# Fitting an antibody to CcdA

The surface this antibody covers on the bacterial cytochrome C biogenesis protein CcdA runs from a pair of helices, across a loop, and onto strands where aromatic side chains lie among acidic ones. Every structure and every verdict on binding here comes from computation rather than experiment.

Target: MSKIIVIFVTASSLDEARKIGQTLVEEGLVACCNIVQMVESIFKWQGKLNIEREVLMIFKTREEKFDTVEKRIKQLHSYEVPEIIAIPITQGSKSYLDWVVNQVTA

Starting antibody Fv: VH: EVQLVQSGAEVKKPGASVKVSCKASGYTSLGFYIHWVRQAPGQGLEWIGGIYALTGTAYYRRKFQGRVTMTADTSTSTVYMELSSLRSEDTAVYYCARVRHFFPGSYRYFDYWGQGTLVTVSS VL: DVQVTQSPSSLSASVGDRVTITCRSSQSLSDIYGRNYLSWYLHKPGKAPQLLIYDTSNRASGVPDRFSGSGSGTDFTLTISSLQPEDFATYYCLQTLENLATFGQGTKVEIK

Folding the sequences together gives this model.
């Protein structure tokens, strides 16, 4: 049984997030994409504190798809170094997790 | 290295249209912005508009609204700018330029430029 | 539309002089976080424009440290601390607020 992961990806705009999410779902790389339309990102860059508005994408997919998903996102993403990180789903409703597995291509 | 290569020079008559291409080469994602800038003889730089290649969403300077169309072909990493109803005042060197995004917080600025395309409109 | 106006339109200076070019915007170029959407470019005949300064004050890669930028809101400056022979060019500011862009009219710098 492959484990299921949540992948977090931030994007520069809602248009970008919608396109990436739709593409990955249509290609069967992820089961779904939730979009949080605004997050504030606080970080240092070039010695300066930055506060930026971004959009957060939340994907669910099989663990073994991470490398393929990462590669595809990098092909679509406006950032040269996009945030793409994953955590395992340790618990979830069986019917939902079964649905996730069935939506992701082998 | 990312490079922007534009199509060759064009000579057009008044009233015609011109379509200039800008091909990104090297490591290029589809999520990039291409902007178009021109310089007429004896004039300064003039921004025409820009396009987000991933979605094809374009935004134009008001002066050009209705005469300019920008499109993207993501399969070839190529962006096009078409300017219609040409006048002699449209004679200029047309540049494409890319906005660089390392990660969030990058501001819009043009760090990669095409070599320029001379468009001559003569009666 | 946002308008940006440079001053002066042209200037002549000697090698080694300090040169200051100003750019004034018709609207604030600041976002709610205090970021200013202004960049500076150098343009020589027959060449593509070259980025000098982005985000008001950050030098682009490979740009000599004699170039510096400052300002906020509606008023911005480009300073060349010690003019060199290769700095003969036309300089432009560019505002990029809200996916729209406007160049200043340019400042031609001529070496005496």
């Amino acid at each position: 049984m492959s484990k299921i992961i949540v992948i977090f990806v931030t994007a520069s705009s809602l248009d970008e997030a919608r396109k990436i999410g739709q593409t990955l779902v249509e290609e069967g790389l992820v089961a779904c994409c939730n979009i949080v339309q605004m997050v504030e990102s606080i970080f240092k860059w070039q010695g300066k504190l930055n506060i930026e508005r971004e959009v957060l994408m939340i994907f669910k997919t099989r663990e073994e798809k991470f490398d393929t998903v990462e590669k595809r996102i990098k092909q679509l993403h406006s950032y040269e170094v996009p945030e793409i990180i994953a955590i395992p789903i340790t618990q979830g409703s069986k019917s939902y997790l079964d649905w996730v597995v069935n939506q992701v291509t082998a | 290295e990312v490079q922007l290569v534009q199509s060759g020079a064009e000579v057009k008559k008044p009233g015609a249209s011109v379509k200039v291409s800008c091909k990104a080469s090297g490591y290029t994602s589809l999520g990039f912005y291409i902007h178009w800038v021109r310089q007429a003889p004896g004039q300064g730089l003039e921004w025409i508009g820009g396009i987000y290649a991933l979605t094809g969403t374009a935004y134009y300077r008001r002066k050009f609204q209705g005469r300019v169309t920008m499109t993207a072909d993501t399969s070839t990493s190529t962006v096009y700018m078409e300017l219609s109803s040409l006048r002699s005042e449209d004679t200029a060197v047309y540049y494409c330029a890319r906005v660089r995004h390392f990660f969030p917080g990058s501001y819009r600025y043009f760090d990669y430029w095409g070599q320029g395309t001379l468009v001559t409109v003569s009666s | 539309d946002v308008q940006v106006t440079q001053s002066p339109s042209s200037l002549s200076a000697s090698v080694g002089d300090r040169v200051t070019i100003t750019c004034r915007s018709s609207q604030s170029l600041s976002d709610i976080y205090g970021r200013n959407y202004l960049s500076w470019y150098l343009h020589k005949p027959g060449k593509a424009p070259q980025l000098l300064i982005y985000d008001t004050s950050n030098r682009a890669s490979g740009v000599p440290d004699r170039f510096s930028g400052s300002g906020s809101g509606t008023d911005f400056t480009l300073t060349i601390s010690s003019l060199q022979p290769e700095d003969f060019a036309t300089y432009y500011c560019l505002q990029t607020l809200e996916n729209l862009a406007t160049f200043g009219q340019g400042t031609k710098v001529e070496i005496k």

Antibody residues are marked HC for the heavy chain or LC for the light, and unmarked residues are the target's. Numbering is sequential along each chain.

## The first heavy loop and its neighbors

The starting design has no reliably modelled position on the target. What happens if we swap HC leucine 30 to isoleucine, in CDR-H1?

The design ranks higher and becomes the best design so far. HC Ile30 rests against Leu76, and its backbone hydrogen bonds to that of Gln75. Branching closer to the backbone may steady the loop against this helix end.

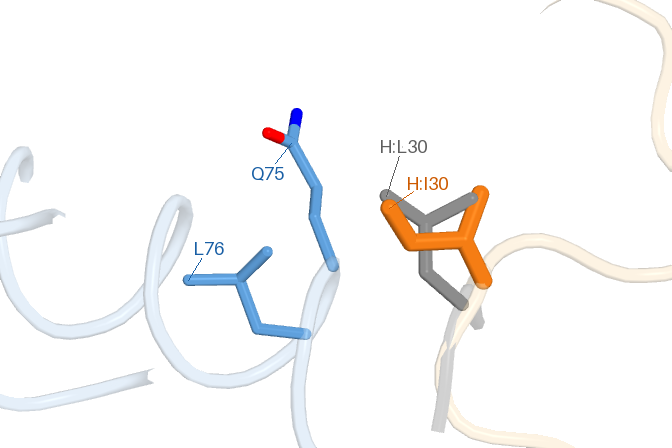
HC leucine 30 to isoleucine beside Gln75 and Leu76, with the old side chain gray, the new one orange and target residues blue. Here and below, any dashes link polar atoms that lie close in one sampled model; the text goes by what most predictions agree on, which may be fewer bonds.

In CDR-H3, HC Tyr107 only grazes Glu52. What comes of changing HC tyrosine 107 to arginine?

The swap is predicted to be neutral and is not kept. The arginine brushes Ser12 without finding an acidic partner, while HC Thr55 and HC Thr57 lose their hydrogen bonds to Asp15.

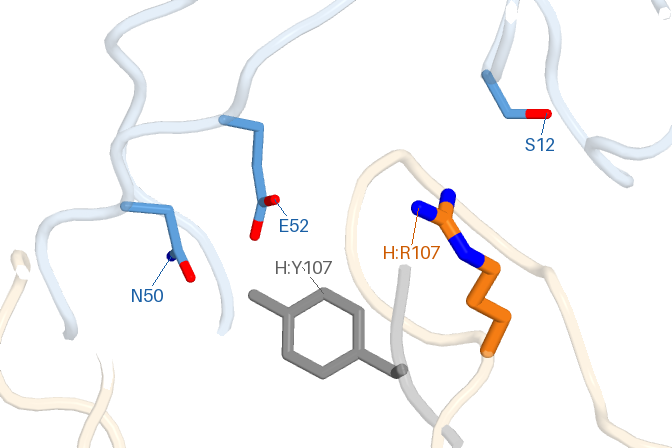
HC tyrosine 107 to arginine, with Ser12, Asn50 and Glu52.

HC Ser29 lies against Gln75 and hydrogen bonds to the backbone of Gln75 and His77, while LC Arg35, in CDR-L1, forms a salt bridge with Glu52. What if we change HC serine 29 to glycine and LC arginine 35 to phenylalanine?

This step is computed to be unfavorable and is dropped. The antibody can no longer be placed with confidence. Both swaps remove polar side chains, and glycine may loosen its loop, but their effects cannot be separated.

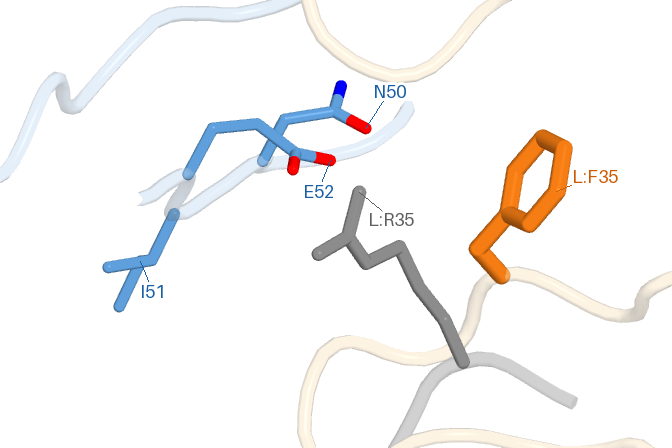
LC arginine 35 to phenylalanine, with Asn50, Ile51 and Glu52.

## From the helices to the strands

HC Leu54, in CDR-H2, touches Lys19 and Leu76, and HC Phe103, in CDR-H3, meets Phe43 and Trp45. How do HC leucine 54 to tryptophan and HC phenylalanine 103 to serine fare together?

They rank far lower, leave no dependable pose, and are discarded. Serine probably cannot cover the aromatic patch, and tryptophan may be too bulky for the helices.

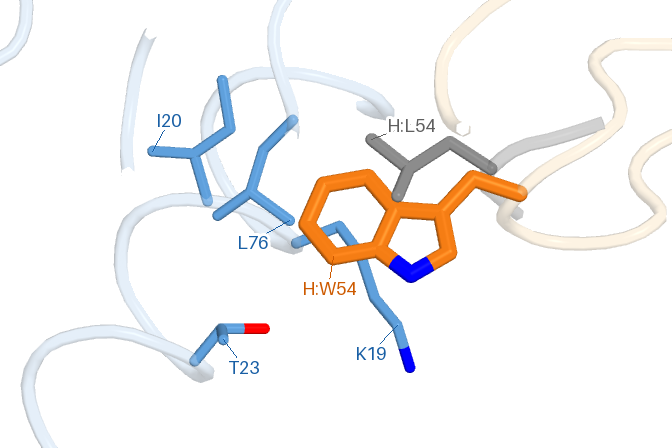
HC leucine 54 to tryptophan, with Lys19, Ile20, Thr23 and Leu76.

HC Pro104 sits against Phe43, Glu54 and Tyr79. What if we change HC proline 104 to arginine, along with HC leucine 54 to phenylalanine at Lys19 and Leu76, and LC arginine 35 to asparagine at Glu52?

The combination is predicted to be beneficial, and all three swaps carry forward. HC Arg104 keeps the proline's packing, hydrogen bonds to Ser41, and forms salt bridges with Glu54 and Glu83. HC Phe54 adds Ile20 to its contacts, and LC Asn35 trades the salt bridge for a hydrogen bond to the Ile51 backbone. Nearby, the backbones of HC Phe102 and HC Ser106 gain bonds to Glu80 and Glu52 respectively, and HC Phe103 reaches Val81. Arginine's long stem and charged tip seem suited to a site both aromatic and acidic, though this step isolates no swap.

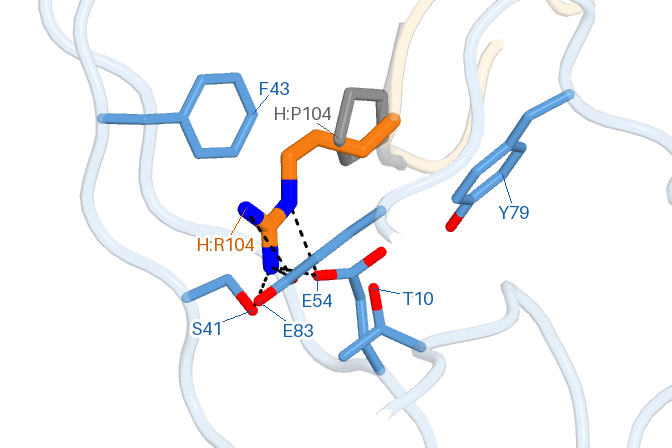
HC proline 104 to arginine, with Ser41, Phe43, Glu54, Tyr79 and Glu83.

## Around the target's loop

HC His101 hydrogen bonds to Ser78 and leans on Tyr79. HC Phe102 touches Trp45, Glu80 and Val81, and both residues pair their backbones with the target's loop. What follows from HC histidine 101 to arginine and HC phenylalanine 102 to proline, plus LC serine 30 to threonine at a position with no lasting contact?

The result ranks higher and is now the best design so far. HC Arg101 lies along Ser78 and Tyr79 and retains the backbone bond to Glu80. HC Pro102 keeps only a backbone bond to Val81, and LC Thr30 stays unengaged. The contacts do not explain the gain, although proline might stiffen CDR-H3 usefully.

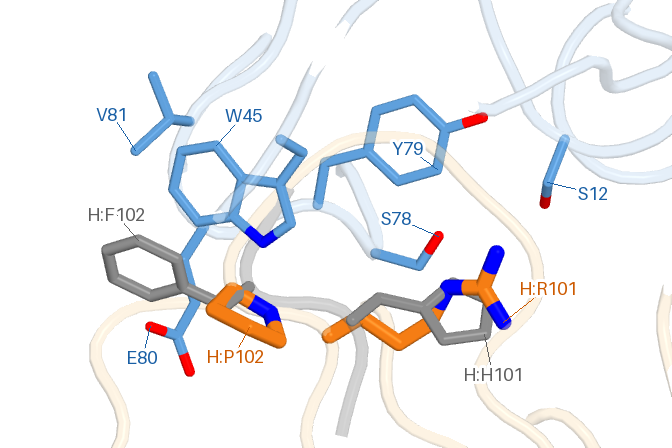
HC histidine 101 to arginine and HC phenylalanine 102 to proline, with Trp45, Ser78, Tyr79, Glu80 and Val81.

HC Thr28 skims Lys74 and Gln75, while HC Phe103 covers Phe43, Trp45 and Val81. What do new charges do here, with HC threonine 28 to aspartate and HC phenylalanine 103 to arginine?

The pair is computed to be strongly unfavorable and is set aside. HC Asp28 just reaches Gln75, and HC Arg103 holds only Trp45. Lost packing on the hydrophobic patch is the likelier cause.

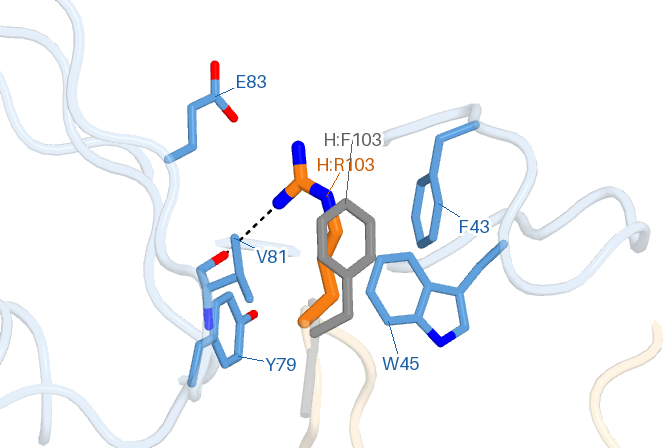
HC phenylalanine 103 to arginine, with Phe43, Trp45 and Val81.

In CDR-L2, LC Asn58 hydrogen bonds to Lys48. How does the design respond to LC asparagine 58 to threonine?

Its rank hardly moves, and asparagine stays. Threonine makes only glancing contact with Lys48, which suggests that the hydrogen bond contributes little.

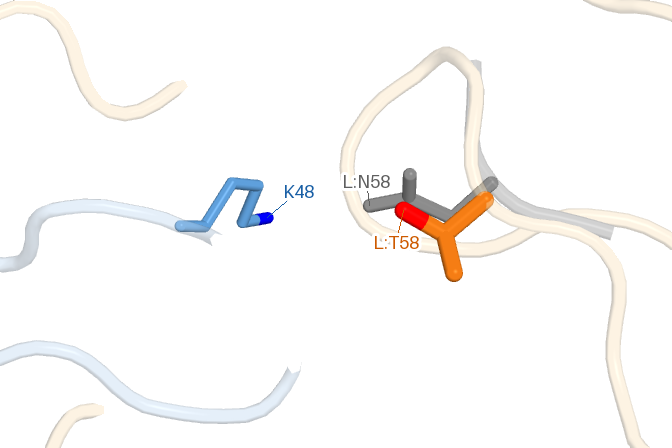
LC asparagine 58 to threonine, beside Lys48.

HC Tyr52, in CDR-H2, hydrogen bonds to Glu16 and presses against it and Ser78. HC Arg101 runs along Ser78, Tyr79 and Glu80. Where do HC tyrosine 52 to glutamine and HC arginine 101 to glutamine take us?

This step is computed to be favorable, and both swaps join the best design so far. HC Gln52 keeps the bond to Glu16, and HC Gln101 keeps the arginine's contacts, so charge appears unnecessary there. HC Tyr33 now meets Ser78, and the HC Phe54 backbone bonds to Lys19. HC Thr55 gains packing against Glu16 but gives up Lys19 and its hydrogen bond to Asp15. Smaller side chains may let the loops settle differently.

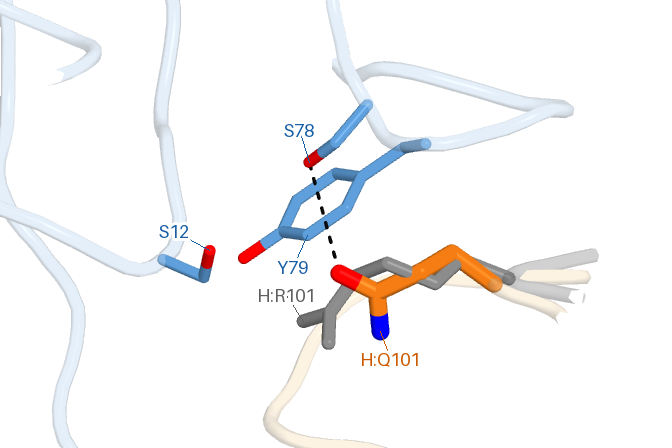
HC arginine 101 to glutamine, with Ser12, Ser78 and Tyr79.

## The tip of CDR-H3 and the first light loop

HC Pro102 now only grazes Glu80 and Val81, and HC Arg104 bridges Glu54 and Glu83. LC Tyr33 lies across Glu40, Ile51 and Arg53, hydrogen bonding to the charged pair. What about HC proline 102 to leucine, HC arginine 104 to isoleucine and LC tyrosine 33 to asparagine?

The set is predicted to be severely deleterious and is rejected. HC Leu102 makes backbone bonds with Glu80 and Val81, and LC Asn33 shifts to Asn50, Ile51 and Glu52. HC Ile104 still packs but cannot form salt bridges, and LC Asp31 approaches the like-charged Glu52. These electrostatic costs plausibly outweigh the new bonds.

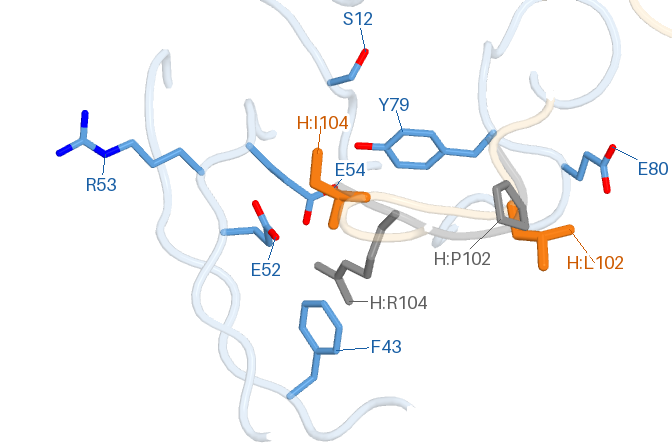
HC arginine 104 to isoleucine and HC proline 102 to leucine, with Phe43, Glu52, Glu54, Tyr79 and Glu80.

The backbones of HC Gly105 and HC Ser106 hydrogen bond to Tyr79 and Glu52 respectively. What happens with HC glycine 105 to proline and HC serine 106 to proline, plus LC tyrosine 33 to phenylalanine at Glu40, Ile51 and Arg53?

The design ranks far lower, so none is kept. The prolines touch the target but lose those bonds, and LC Phe33 retains only Ile51. Proline restricts the backbone and lacks an amide hydrogen, while phenylalanine lacks tyrosine's hydroxyl, so either loop could be responsible.

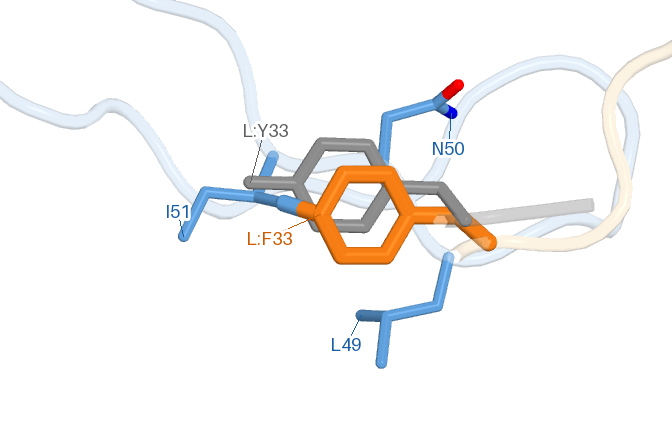
LC tyrosine 33 to phenylalanine near Leu49, Asn50 and Ile51, with the old binder laid onto the new pose.

Return to the light touch on Glu80 and Val81, the bridges to Glu54 and Glu83, and the bonds to Glu40 and Arg53. How do HC proline 102 to isoleucine, HC arginine 104 to glycine and LC tyrosine 33 to phenylalanine fare at these sites?

They are computed to be highly unfavorable and are dropped. HC Ile102 gains Trp45 and backbone bonds to the target's loop, and LC Phe33 keeps its packing without the hydrogen bonds. HC Gly104 scarcely reaches the target, and vacating the arginine's site is probably a large part of the cost.

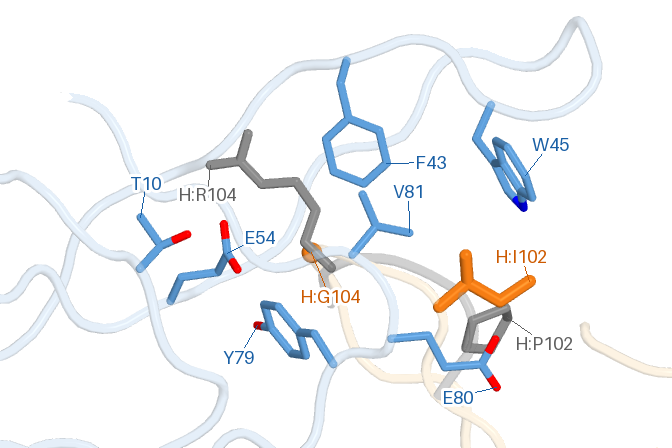
HC arginine 104 to glycine and HC proline 102 to isoleucine, with Phe43, Trp45, Glu54, Tyr79, Glu80 and Val81.

## Across the heavy chain's footprint

HC Thr55 rests on Asp15 and Glu16, HC Gln101 on Ser78 and Tyr79, and HC Arg104 in its acidic site. What is the effect of HC threonine 55 to valine, HC glutamine 101 to leucine and HC arginine 104 to serine?

This step ranks far lower and is discarded. Valine and leucine reproduce their predecessors' contacts, whereas HC Ser104 manages only packing against Phe43 and a hydrogen bond to Glu52. That points toward the missing arginine.

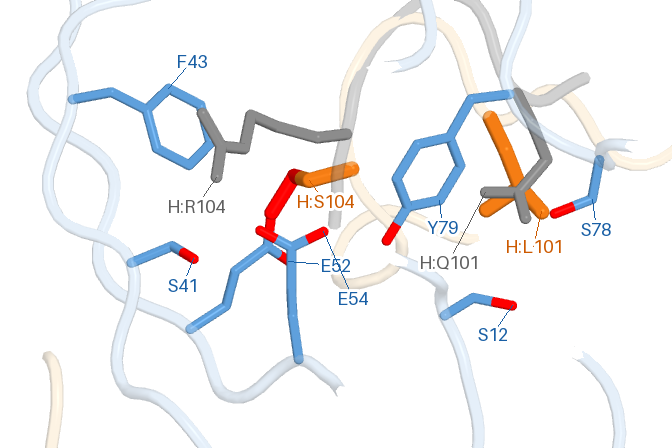
HC arginine 104 to serine and HC glutamine 101 to leucine, with Phe43, Glu52, Glu54, Ser78 and Tyr79.

HC Phe54 covers Lys19, Ile20 and Leu76. What if we reverse an earlier swap, taking HC phenylalanine 54 to leucine alone?

The reversal is predicted to be neutral, and phenylalanine remains. Leucine loses Ile20 and the backbone bond to Lys19, while HC Gly31 gains a backbone bond to Leu76. The earlier gain therefore probably owed more to the swaps that accompanied HC Phe54.

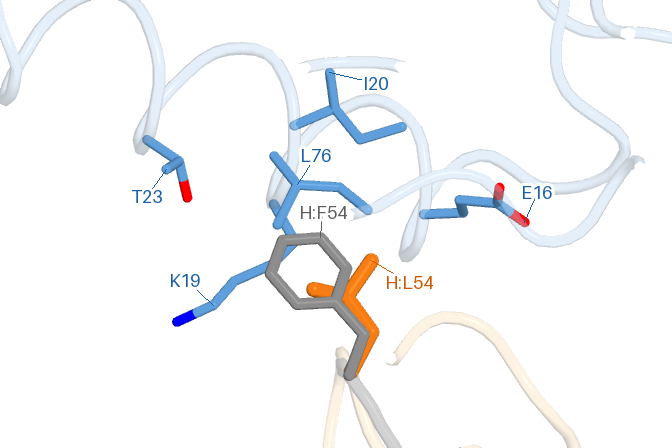
HC phenylalanine 54 to leucine, with Lys19, Ile20 and Leu76.

HC Arg100 forms a salt bridge with Glu80, as HC Arg104 does with Glu54 and Glu83. What comes of HC arginine 100 to proline with HC arginine 104 to serine?

The pair is predicted to be strongly deleterious and is not adopted. HC Pro100 has no lasting contact, and HC Ser104 touches Phe43 and hydrogen bonds to Glu54. Neutral residues seem poor replacements for positive charge facing these glutamates.

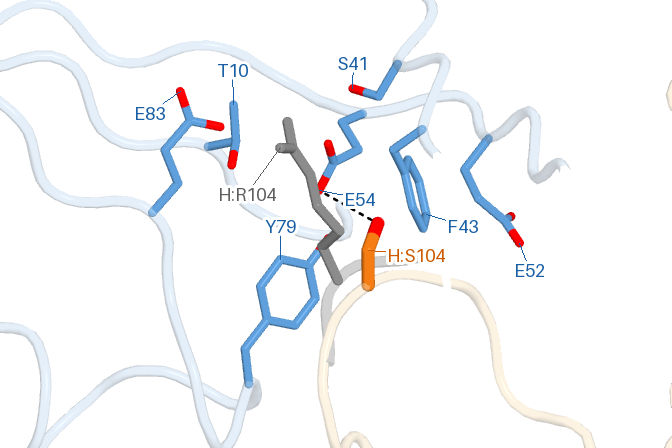
HC arginine 104 to serine, with Ser41, Phe43, Glu54, Tyr79 and Glu83.

HC Phe103 spans Phe43, Trp45 and Val81, and the HC Gly105 backbone bonds to Tyr79. How do HC phenylalanine 103 to isoleucine and HC glycine 105 to alanine compare with the best design so far?

They rank far lower and are left behind. HC Ile103 reaches only Trp45, HC Ala105 loses the bond to Tyr79, and HC Ser106 loses its bond to Glu52. The patch may need a broad ring, the turn may need glycine, or both.

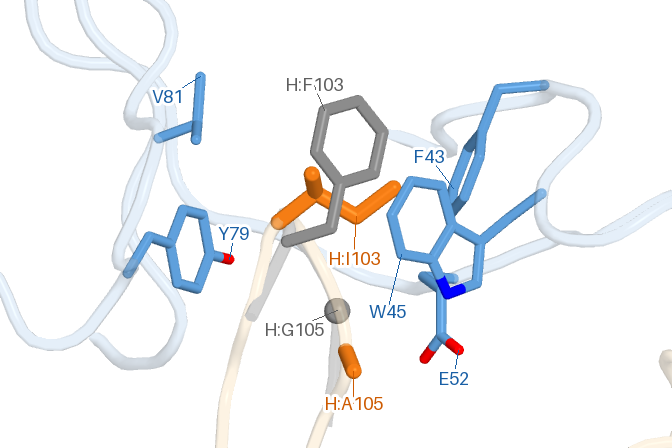
HC phenylalanine 103 to isoleucine and HC glycine 105 to alanine, with Phe43, Trp45, Glu52, Tyr79 and Val81.

HC Gly31 skims the stretch from Gln75 to Ser78, HC Tyr107 brushes Trp45, and LC Tyr33 engages Glu40, Ile51 and Arg53. What do HC glycine 31 to tyrosine, HC tyrosine 107 to phenylalanine and LC tyrosine 33 to asparagine do?

The step is computed to be very unfavorable and is rejected. With no trustworthy pose to inspect, we can only suspect crowding at HC position 31 or the loss of the LC tyrosine's contacts.

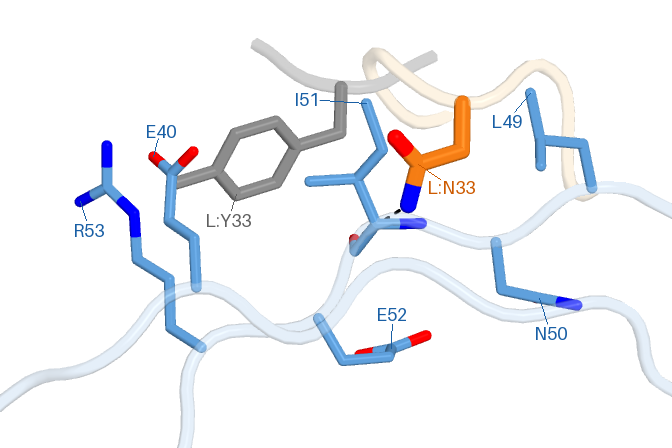
LC tyrosine 33 to asparagine, with Glu40, Ile51, Glu52 and Arg53.

## The whole interface

The best design overall comes from the step that introduces HC Gln52 and HC Gln101. It also carries HC Ile30, HC Phe54, HC Pro102, HC Arg104, LC Thr30 and LC Asn35. It ranks far higher than the start, and its interface is confidently predicted.

Final design: VH: EVQLVQSGAEVKKPGASVKVSCKASGYTSIGFYIHWVRQAPGQGLEWIGGIQAFTGTAYYRRKFQGRVTMTADTSTSTVYMELSSLRSEDTAVYYCARVRQPFRGSYRYFDYWGQGTLVTVSS VL: DVQVTQSPSSLSASVGDRVTITCRSSQSLTDIYGNNYLSWYLHKPGKAPQLLIYDTSNRASGVPDRFSGSGSGTDFTLTISSLQPEDFATYYCLQTLENLATFGQGTKVEIK

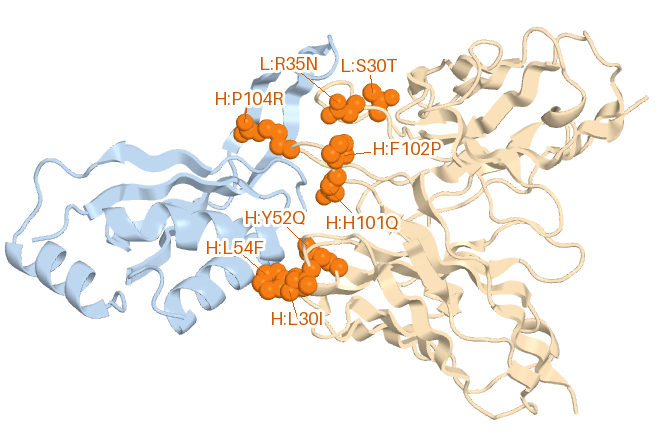
The final complex, with the target pale blue, the antibody pale orange and side chains that differ from the start as orange spheres.

What, then, does this target want? At the center, the predictions favor a long, positive side chain at HC 104 reaching Glu54 and Glu83, beside an aromatic ring at HC 103 covering Phe43, Trp45 and Val81. They also favor keeping HC Arg100 opposite Glu80, glycine at HC 105, and tyrosine at LC 33, with its hydroxyl available to Glu40 and Arg53. All these preferences are inferred from combined swaps.

On the helices, the predictions favor isoleucine over leucine at HC 30, the only gain traced to a single swap, and accept either leucine or phenylalanine at HC 54. Glutamines at HC 52 and HC 101 do well together, while HC 107 and LC 58 each tolerate the lone swap tried there.

The predictions argue against stripping positive charge from the acidic site, removing the ring from the aromatic patch, or putting prolines at HC 105 and HC 106. Extra contacts at HC 102 do not rescue designs that give up HC Arg104 and LC Tyr33.